Tuning the interface of a minibinder against a cyanobacterial monooxygenase

A phenylalanine presents its aromatic ring from a helix of the antibiotic biosynthesis monooxygenase of Cyanobacteriota, the target here. Around it lie nonpolar side chains, a proline-bearing loop and a largely acidic rim. The binder is a helical miniprotein of 93 residues. Nothing here was measured: structures and binding effects alike are computational predictions.

Target sequence: MNDSLLTIVARIKAKPGMEDRMRQDLLGLLATTRAESGCITFDLLKDINEPTVFVLYENWKDRAALDAHFEQPYVKQVLQAYEETLAEPIEVLSLRKIEPS

Starting binder sequence: SELMRLTRELIRILRSGRGSVEEIVRVGSRLRKVIEREINAVARDFPEARVHMFMLIIRIKRLEAGKVKNLPEHYEAMARTAEVYLKILRRGE

Computed backbone of the complex, before any changes:
Amino acid sequence: MNDSLLTIVARIKAKPGMEDRMRQDLLGLLATTRAESGCITFDLLKDINEPTVFVLYENWKDRAALDAHFEQPYVKQVLQAYEETLAEPIEVLSLRKIEPS
Amino acid sequence: SELMRLTRELIRILRSGRGSVEEIVRVGSRLRKVIEREINAVARDFPEARVHMFMLIIRIKRLEAGKVKNLPEHYEAMARTAEVYLKILRRGE
Repeated sequence: MNDSLLTIVARIKAKPGMEDRMRQDLLGLLATTRAESGCITFDLLKDINEPTVFVLYENWKDRAALDAHFEQPYVKQVLQAYEETLAEPIEVLSLRKIEPS
Repeated sequence: SELMRLTRELIRILRSGRGSVEEIVRVGSRLRKVIEREINAVARDFPEARVHMFMLIIRIKRLEAGKVKNLPEHYEAMARTAEVYLKILRRGE
């Protein structure tokens, strides 16, 4: 598959009472992920109305960049932490940016 | 596909409320091996499925190790995770 920029929007809901742990786990990803050569954007957002809801807004150079991200040990650590912190399966959108012609 | 068939089998056992831990581990371990073999190929076409497949691997391994303290809660999480990526994969059929 010939890939251009890949955009990911991930909605992550923490269990009640786990909001601060989830925030800390996700914040811990920012610096290392942004340093990955294939990472263009990696922003952590909080839903202003739902204290348990976080969003990751991500742009990657291509599919291979996202694959490499999932191989990182710090990502695997956060995925393991989700067993304790995650309220429901993450909602993920895989998107392509639409550009003016 | 073997991935989808085993995923449906695991969901059925989990949702039945009647599966023994041994039976769930047996089916889960078969499924985990298939997921580990196929996850990169699946994610090539469905990047949104990757995180769910990883989470199911993690939850199956925890069950295999005998390290789950709340089995009903763990089974619900496994079933919901499996149901989500199965739905993603069905869009490719």

At the start, binder helix 3 lies across target F70, L79 and Y82 and reaches the strand bearing V92 and S94. Helix 2 meets target R63, while helix 4 rests against target K15, E88 and P89. Each candidate makes one edit to the best design so far and is compared with it.

The first candidate, L89V in binder helix 4, underperforms in silico and is set aside. Neither leucine nor valine holds a lasting contact with the target, so the interface does not explain the result. Valine's lower preference for helices may play a part.

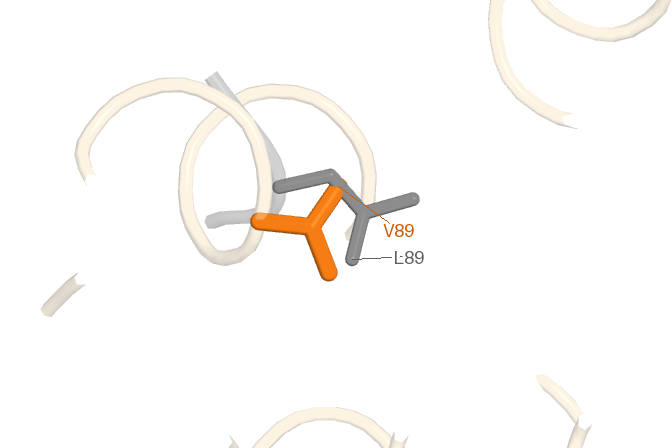
Binder edit L89V, with the old side chain gray and the new one orange; target residues, blue in close-ups, are too distant to be drawn here. In every panel, a dashed line is a polar contact in that particular model; the text goes by what most predictions agree on, which may be fewer bonds.

A77M, also in helix 4, is predicted to be helpful. Alanine makes no stable contact, whereas methionine lies against target loop residues A87, E88 and P89. Its long, flexible side chain probably covers surface that a methyl group cannot reach. Elsewhere, binder E48 settles against target S94, and binder H74 gains a hydrogen bond to target E83. The edit is carried forward.

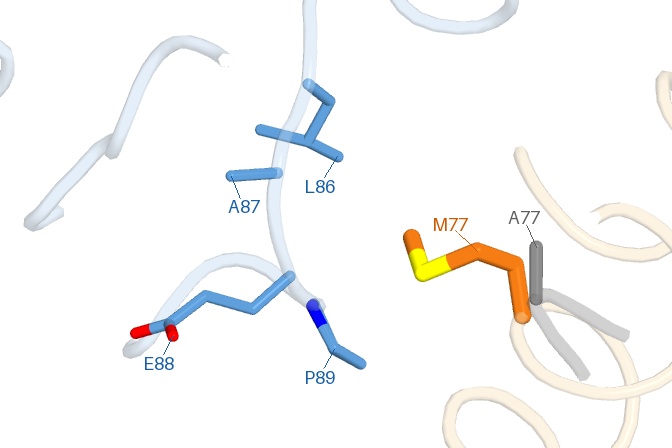
Binder edit A77M beside target L86, A87, E88 and P89.

With V51A in helix 3, the candidate underperforms in silico. Alanine still touches target F70, as valine does, but binder F54 shifts from that ring toward target K76, and binder M77 loses target A87. The bulk of valine may help seat the helix, and it stays.

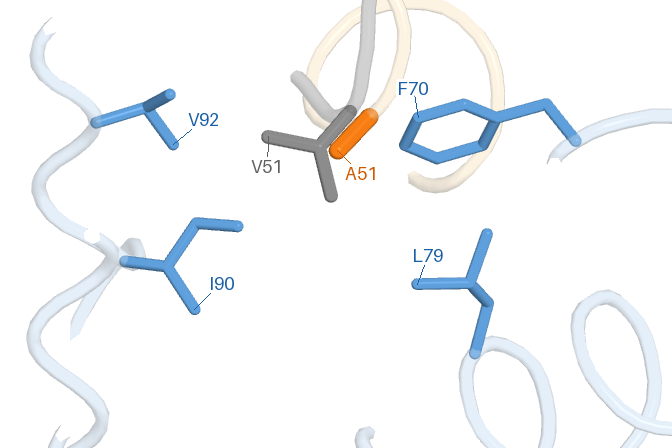
Binder edit V51A with target F70, L79, I90 and V92.

H74Y in helix 4 is predicted to be harmful. Tyrosine keeps histidine's hydrogen bond to target E83 and also leans against that residue, as binder I58 now does. Binder M77 trades target A87 for L86. These contacts offer no clear reason for the decline, and histidine is retained.

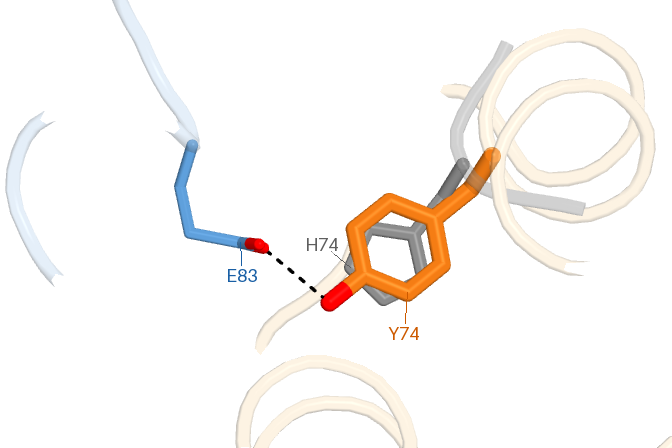
Binder edit H74Y next to target E83.

The next candidate carries R59P in helix 3, and the prediction is essentially unchanged. Arginine's salt bridge to target E83 disappears, proline makes no lasting contact, and binder H52 loses its packing against target I90. The salt bridge seems dispensable, although tolerance of proline within a helix is surprising. With no gain, the edit is not kept.

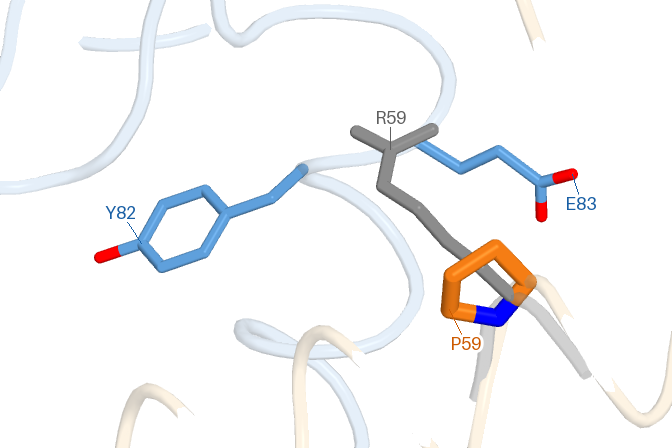
Binder edit R59P near target Y82 and E83.

M55V in helix 3 is predicted to be harmless. Methionine rests on target L79 and Y82, which the shorter valine only grazes, and binder P47 loses contact with target L6. Close packing at position 55 apparently contributes less than its central location suggests. The best design so far keeps methionine.

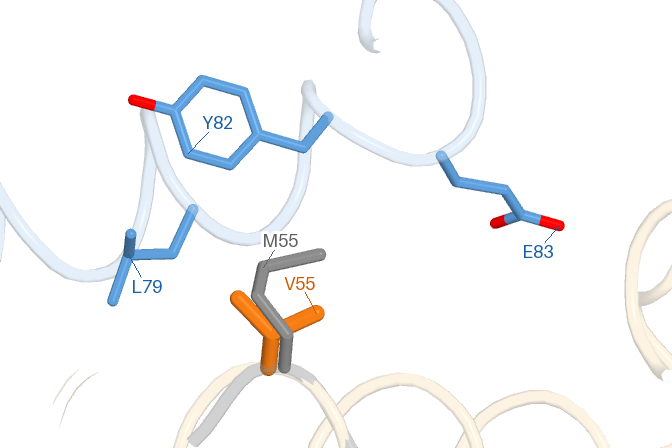
Binder edit M55V with target L79, Y82 and E83.

Reversing a charge in helix 2, R44D makes little difference in silico and is not adopted. A backbone hydrogen bond to target R63 gives way to packing against that residue. Binder M77 gains target L86, while binder R59 eases away from target E83. An acid beside an arginine might look attractive, but no salt bridge appears.

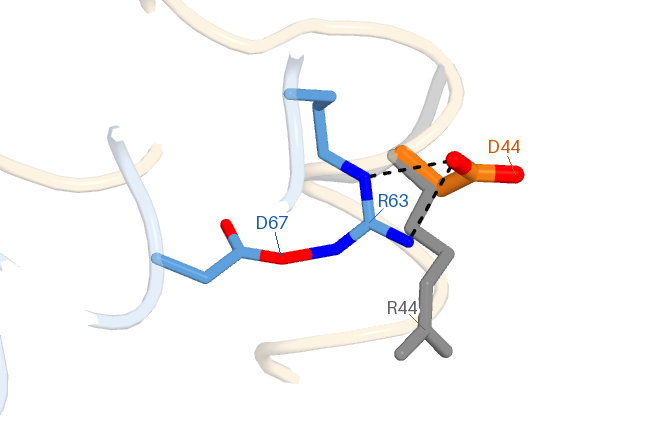
Binder edit R44D beside target R63 and D67.

F54D in helix 3 outperforms the best design so far in silico. Phenylalanine touches target F70 and L79, and aspartate keeps only L79. Meanwhile binder R62 gains a hydrogen bond to the backbone of target Q80, binder M77 reaches target L86, and binder R50 stops packing against target D67. Losing an aromatic contact is usually costly, so the local change does not explain the gain; perhaps the smaller residue lets the helices settle more favorably. D54 is carried forward alongside M77.

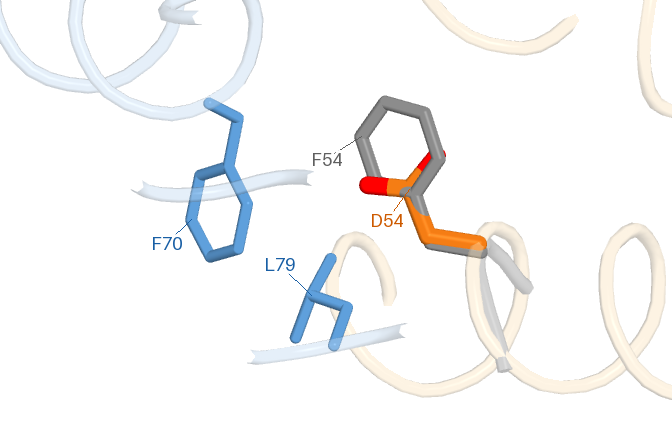
Binder edit F54D with target F70 and L79.

Adding a carbon in helix 3 through V51I is predicted to be harmful. Valine contacts target F70, while isoleucine also reaches L79 and I90, and binder R59 forms a salt bridge with target E83. More contact need not mean a better fit: the larger side chain, branched close to the backbone, may sit awkwardly here. Valine remains.

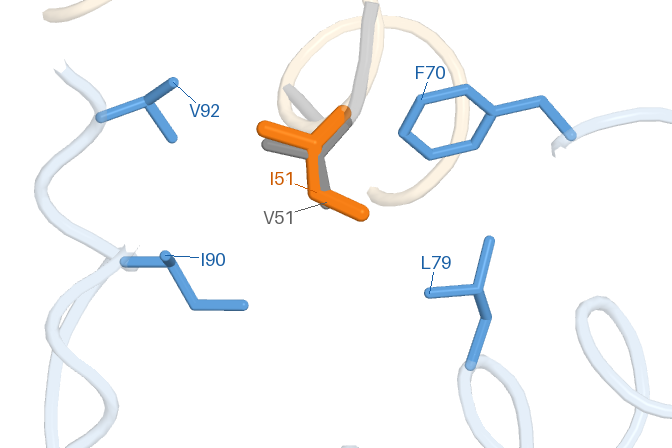
Binder edit V51I among target F70, L79, I90 and V92.

P47Q, at the start of helix 3, underperforms in silico and is dropped. Proline nestles against target L6, R63 and S94, but glutamine exchanges these for L66, and binder M77 loses target L86. The compact ring probably suits this corner, and may set the beginning of the helix, better than a flexible polar chain.

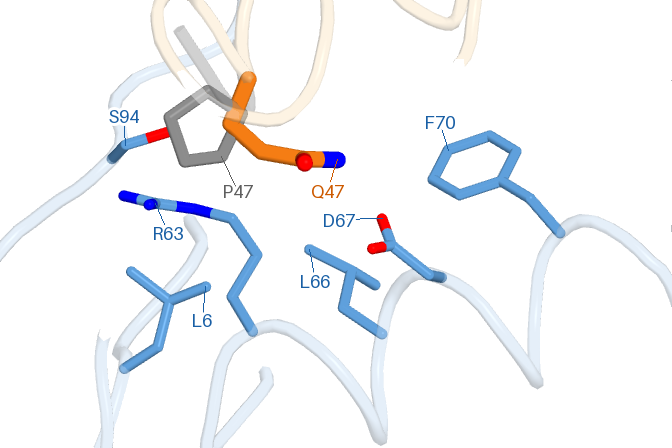
Binder edit P47Q with target L6, R63, L66, D67, F70 and S94.

One position along, E48V underperforms by a wide margin in silico. Glutamate lies against target V92 and S94 and hydrogen bonds to S94; valine retains only the V92 contact. Binder P47 also slips from target L6 and S94 toward L66, and binder R44 loses its backbone hydrogen bond to target R63. Glutamate, which stays, seems to anchor this whole end of the interface through a polar link that valine's side chain cannot make.

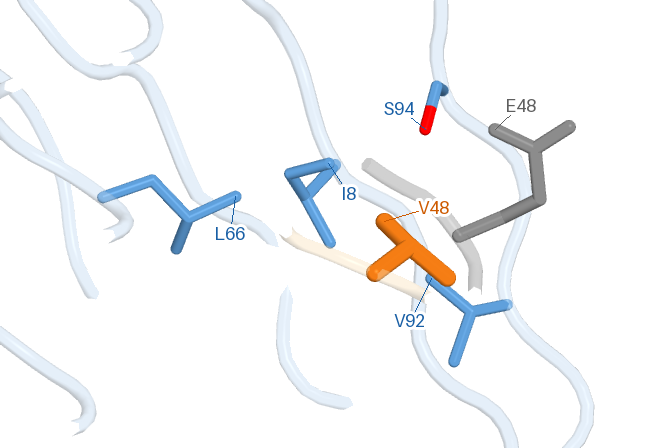
Binder edit E48V with target I8, L66, V92 and S94.

M77A returns helix 4 to its starting sequence and is predicted to be harmful. Methionine's contacts with target L86, A87, E88 and P89 vanish, and alanine supplies nothing in their place. This supports the inference that covering the loop matters, now with binder D54 present too. Methionine is kept.

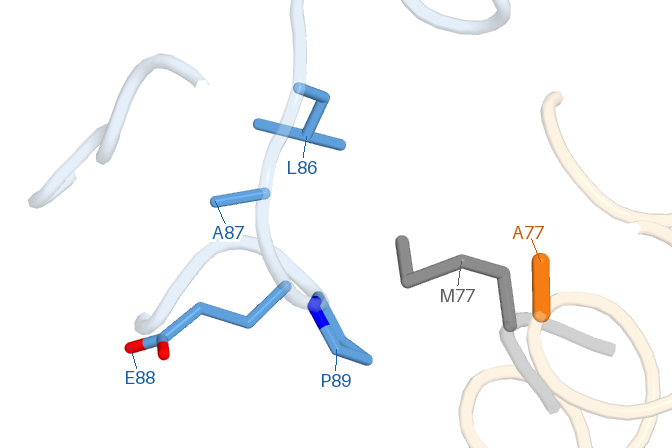
Binder edit M77A beside target L86, A87, E88 and P89.

The candidate with N40H in helix 2 outperforms the best design so far in silico. Asparagine only brushes target E71, whereas histidine lies against D67 and E71 and hydrogen bonds to D67. A ring that can donate a hydrogen bond plausibly suits this acidic patch. Backbone-mediated hydrogen bonds also appear between binder D45 and target R63 and between binder R50 and target D67, though binder P47 loses target S94. H40 joins D54 and M77.

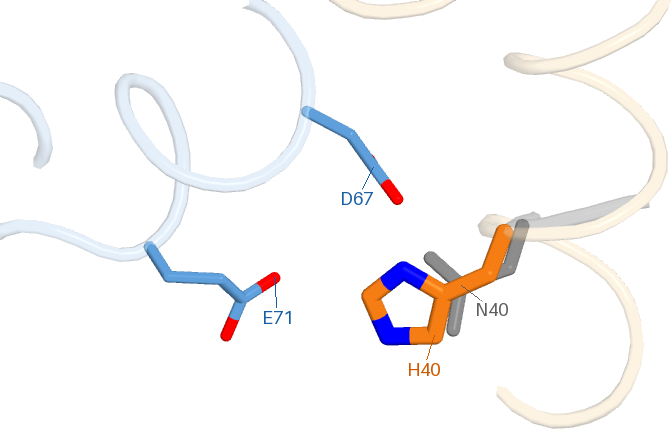
Binder edit N40H next to target D67 and E71.

P47N in helix 3 is predicted to be harmful. Asparagine keeps proline's contact with target R63 but not L6. Binder H40 lets go of target D67, and binder D45 loses its hydrogen bond to target R63. New contacts from binder H52 to target P89 and binder H74 to target E83 apparently do not compensate. As with glutamine, the loss of a rigid ring is a likely cause, and proline stays.

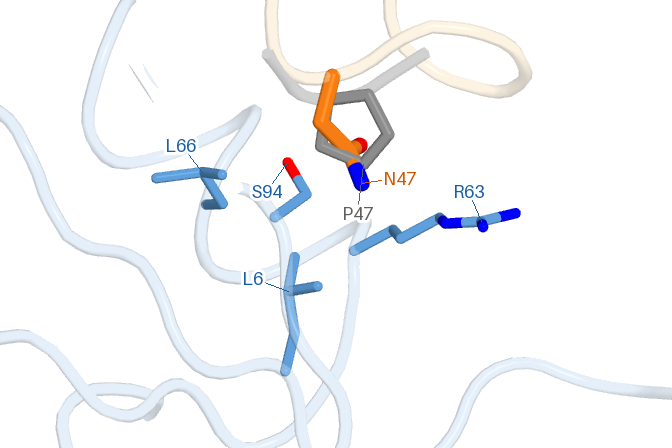
Binder edit P47N with target L6, R63, L66 and S94.

R59M in helix 3 comes out level in silico and is left behind. In the best design so far, arginine only skims target Y82 and E83, and methionine finds no stable partner. Binder R80 gains a salt bridge to target E88, while binder M77 loses target L86. Like the proline variant, this suggests that position 59 is peripheral.

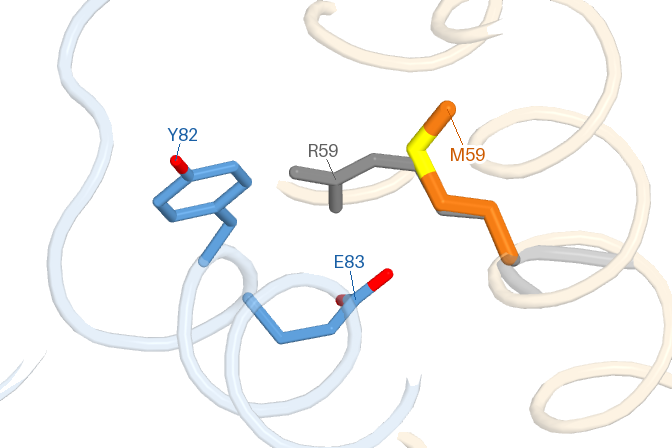
Binder edit R59M near target Y82 and E83.

Placing an aromatic ring in helix 3 with M55Y is predicted to be harmless. Tyrosine gives up methionine's contact with target L79, rests on Y82 and L86, and hydrogen bonds to the backbone of Y82 and E83. However, binder M77 loses target L86 and A87, and binder R62 loses a hydrogen bond to target Q80. Gains and losses may cancel, and the edit is not kept.

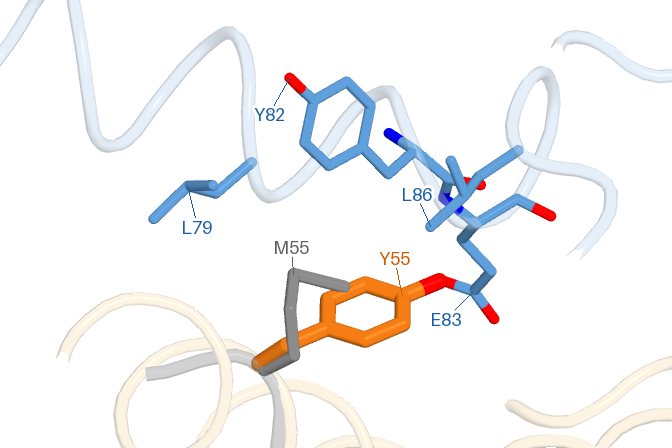
Binder edit M55Y with target L79, Y82, E83 and L86.

V51L in helix 3 neither outperforms nor underperforms in silico, so valine remains. Leucine extends beyond target F70 to L79, I90 and V92. Binder R59 and H74 gain polar links to target E83, but binder R50 approaches the like charge of target K76, and binder V84 leaves target P89. Leucine may fit more easily than isoleucine because it branches farther out, although the two were tried in different backgrounds.

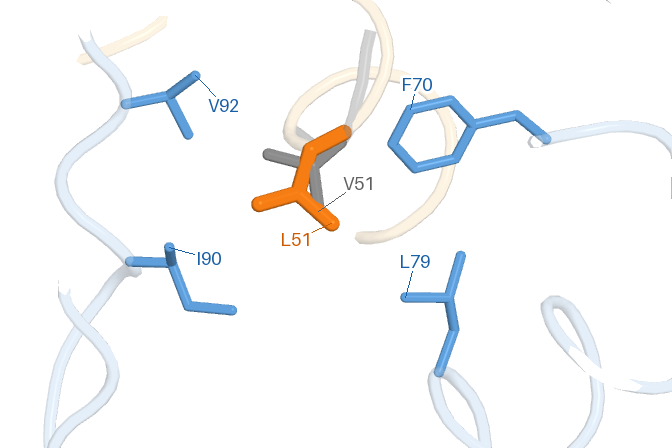
Binder edit V51L among target F70, L79, I90 and V92.

A43E in helix 2 is predicted to be neutral and is not adopted. Alanine scarcely reaches target D67; glutamate presses against it, bringing negative charges together. Binder H40 loses packing on target D67, and binder D45 and E48 lose backbone hydrogen bonds. New contacts from binder P47 to target S94 and binder H74 to target E83 may offset these costs.

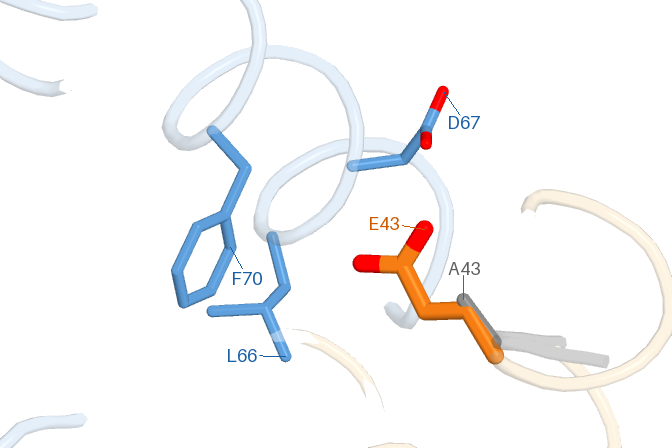
Binder edit A43E with target L66, D67 and F70.

The overall best design combines N40H, F54D and A77M. It far outperforms the start in silico, and its interface is predicted with confidence.

Final binder sequence: SELMRLTRELIRILRSGRGSVEEIVRVGSRLRKVIEREIHAVARDFPEARVHMDMLIIRIKRLEAGKVKNLPEHYEMMARTAEVYLKILRRGE

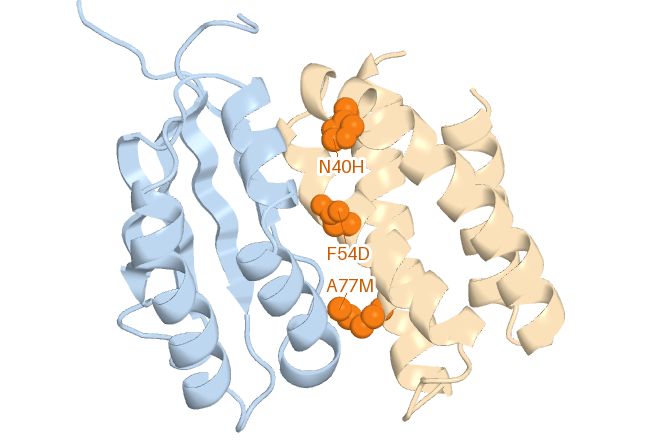
The final complex, with the target pale blue, the binder pale orange and the side chains changed by N40H, F54D and A77M as orange spheres.

Against this target, the predictions favor a central helix supported on both sides. On binder helix 3, they most strongly favor glutamate at 48, hydrogen bonded to target S94, along with proline at 47 against target L6 and R63. Valine suffices at 51 on target F70, with leucine tolerated, and aspartate is preferred to phenylalanine at 54. On the flanks, they favor histidine at 40 against target D67 and E71, and a long nonpolar methionine at 77 over the target loop from L86 to P89. Binder R50, R62 and E73 form modelled salt bridges around the rim, though no candidate tests them.

Binder positions 43, 44, 55 and 59 accept the substitutions tried without predicted benefit. The changes to avoid, according to the predictions, are valine in place of the polar anchor at 48, flexible amides at 47, alanine or isoleucine at 51, tyrosine at 74, alanine at 77 and valine at 89.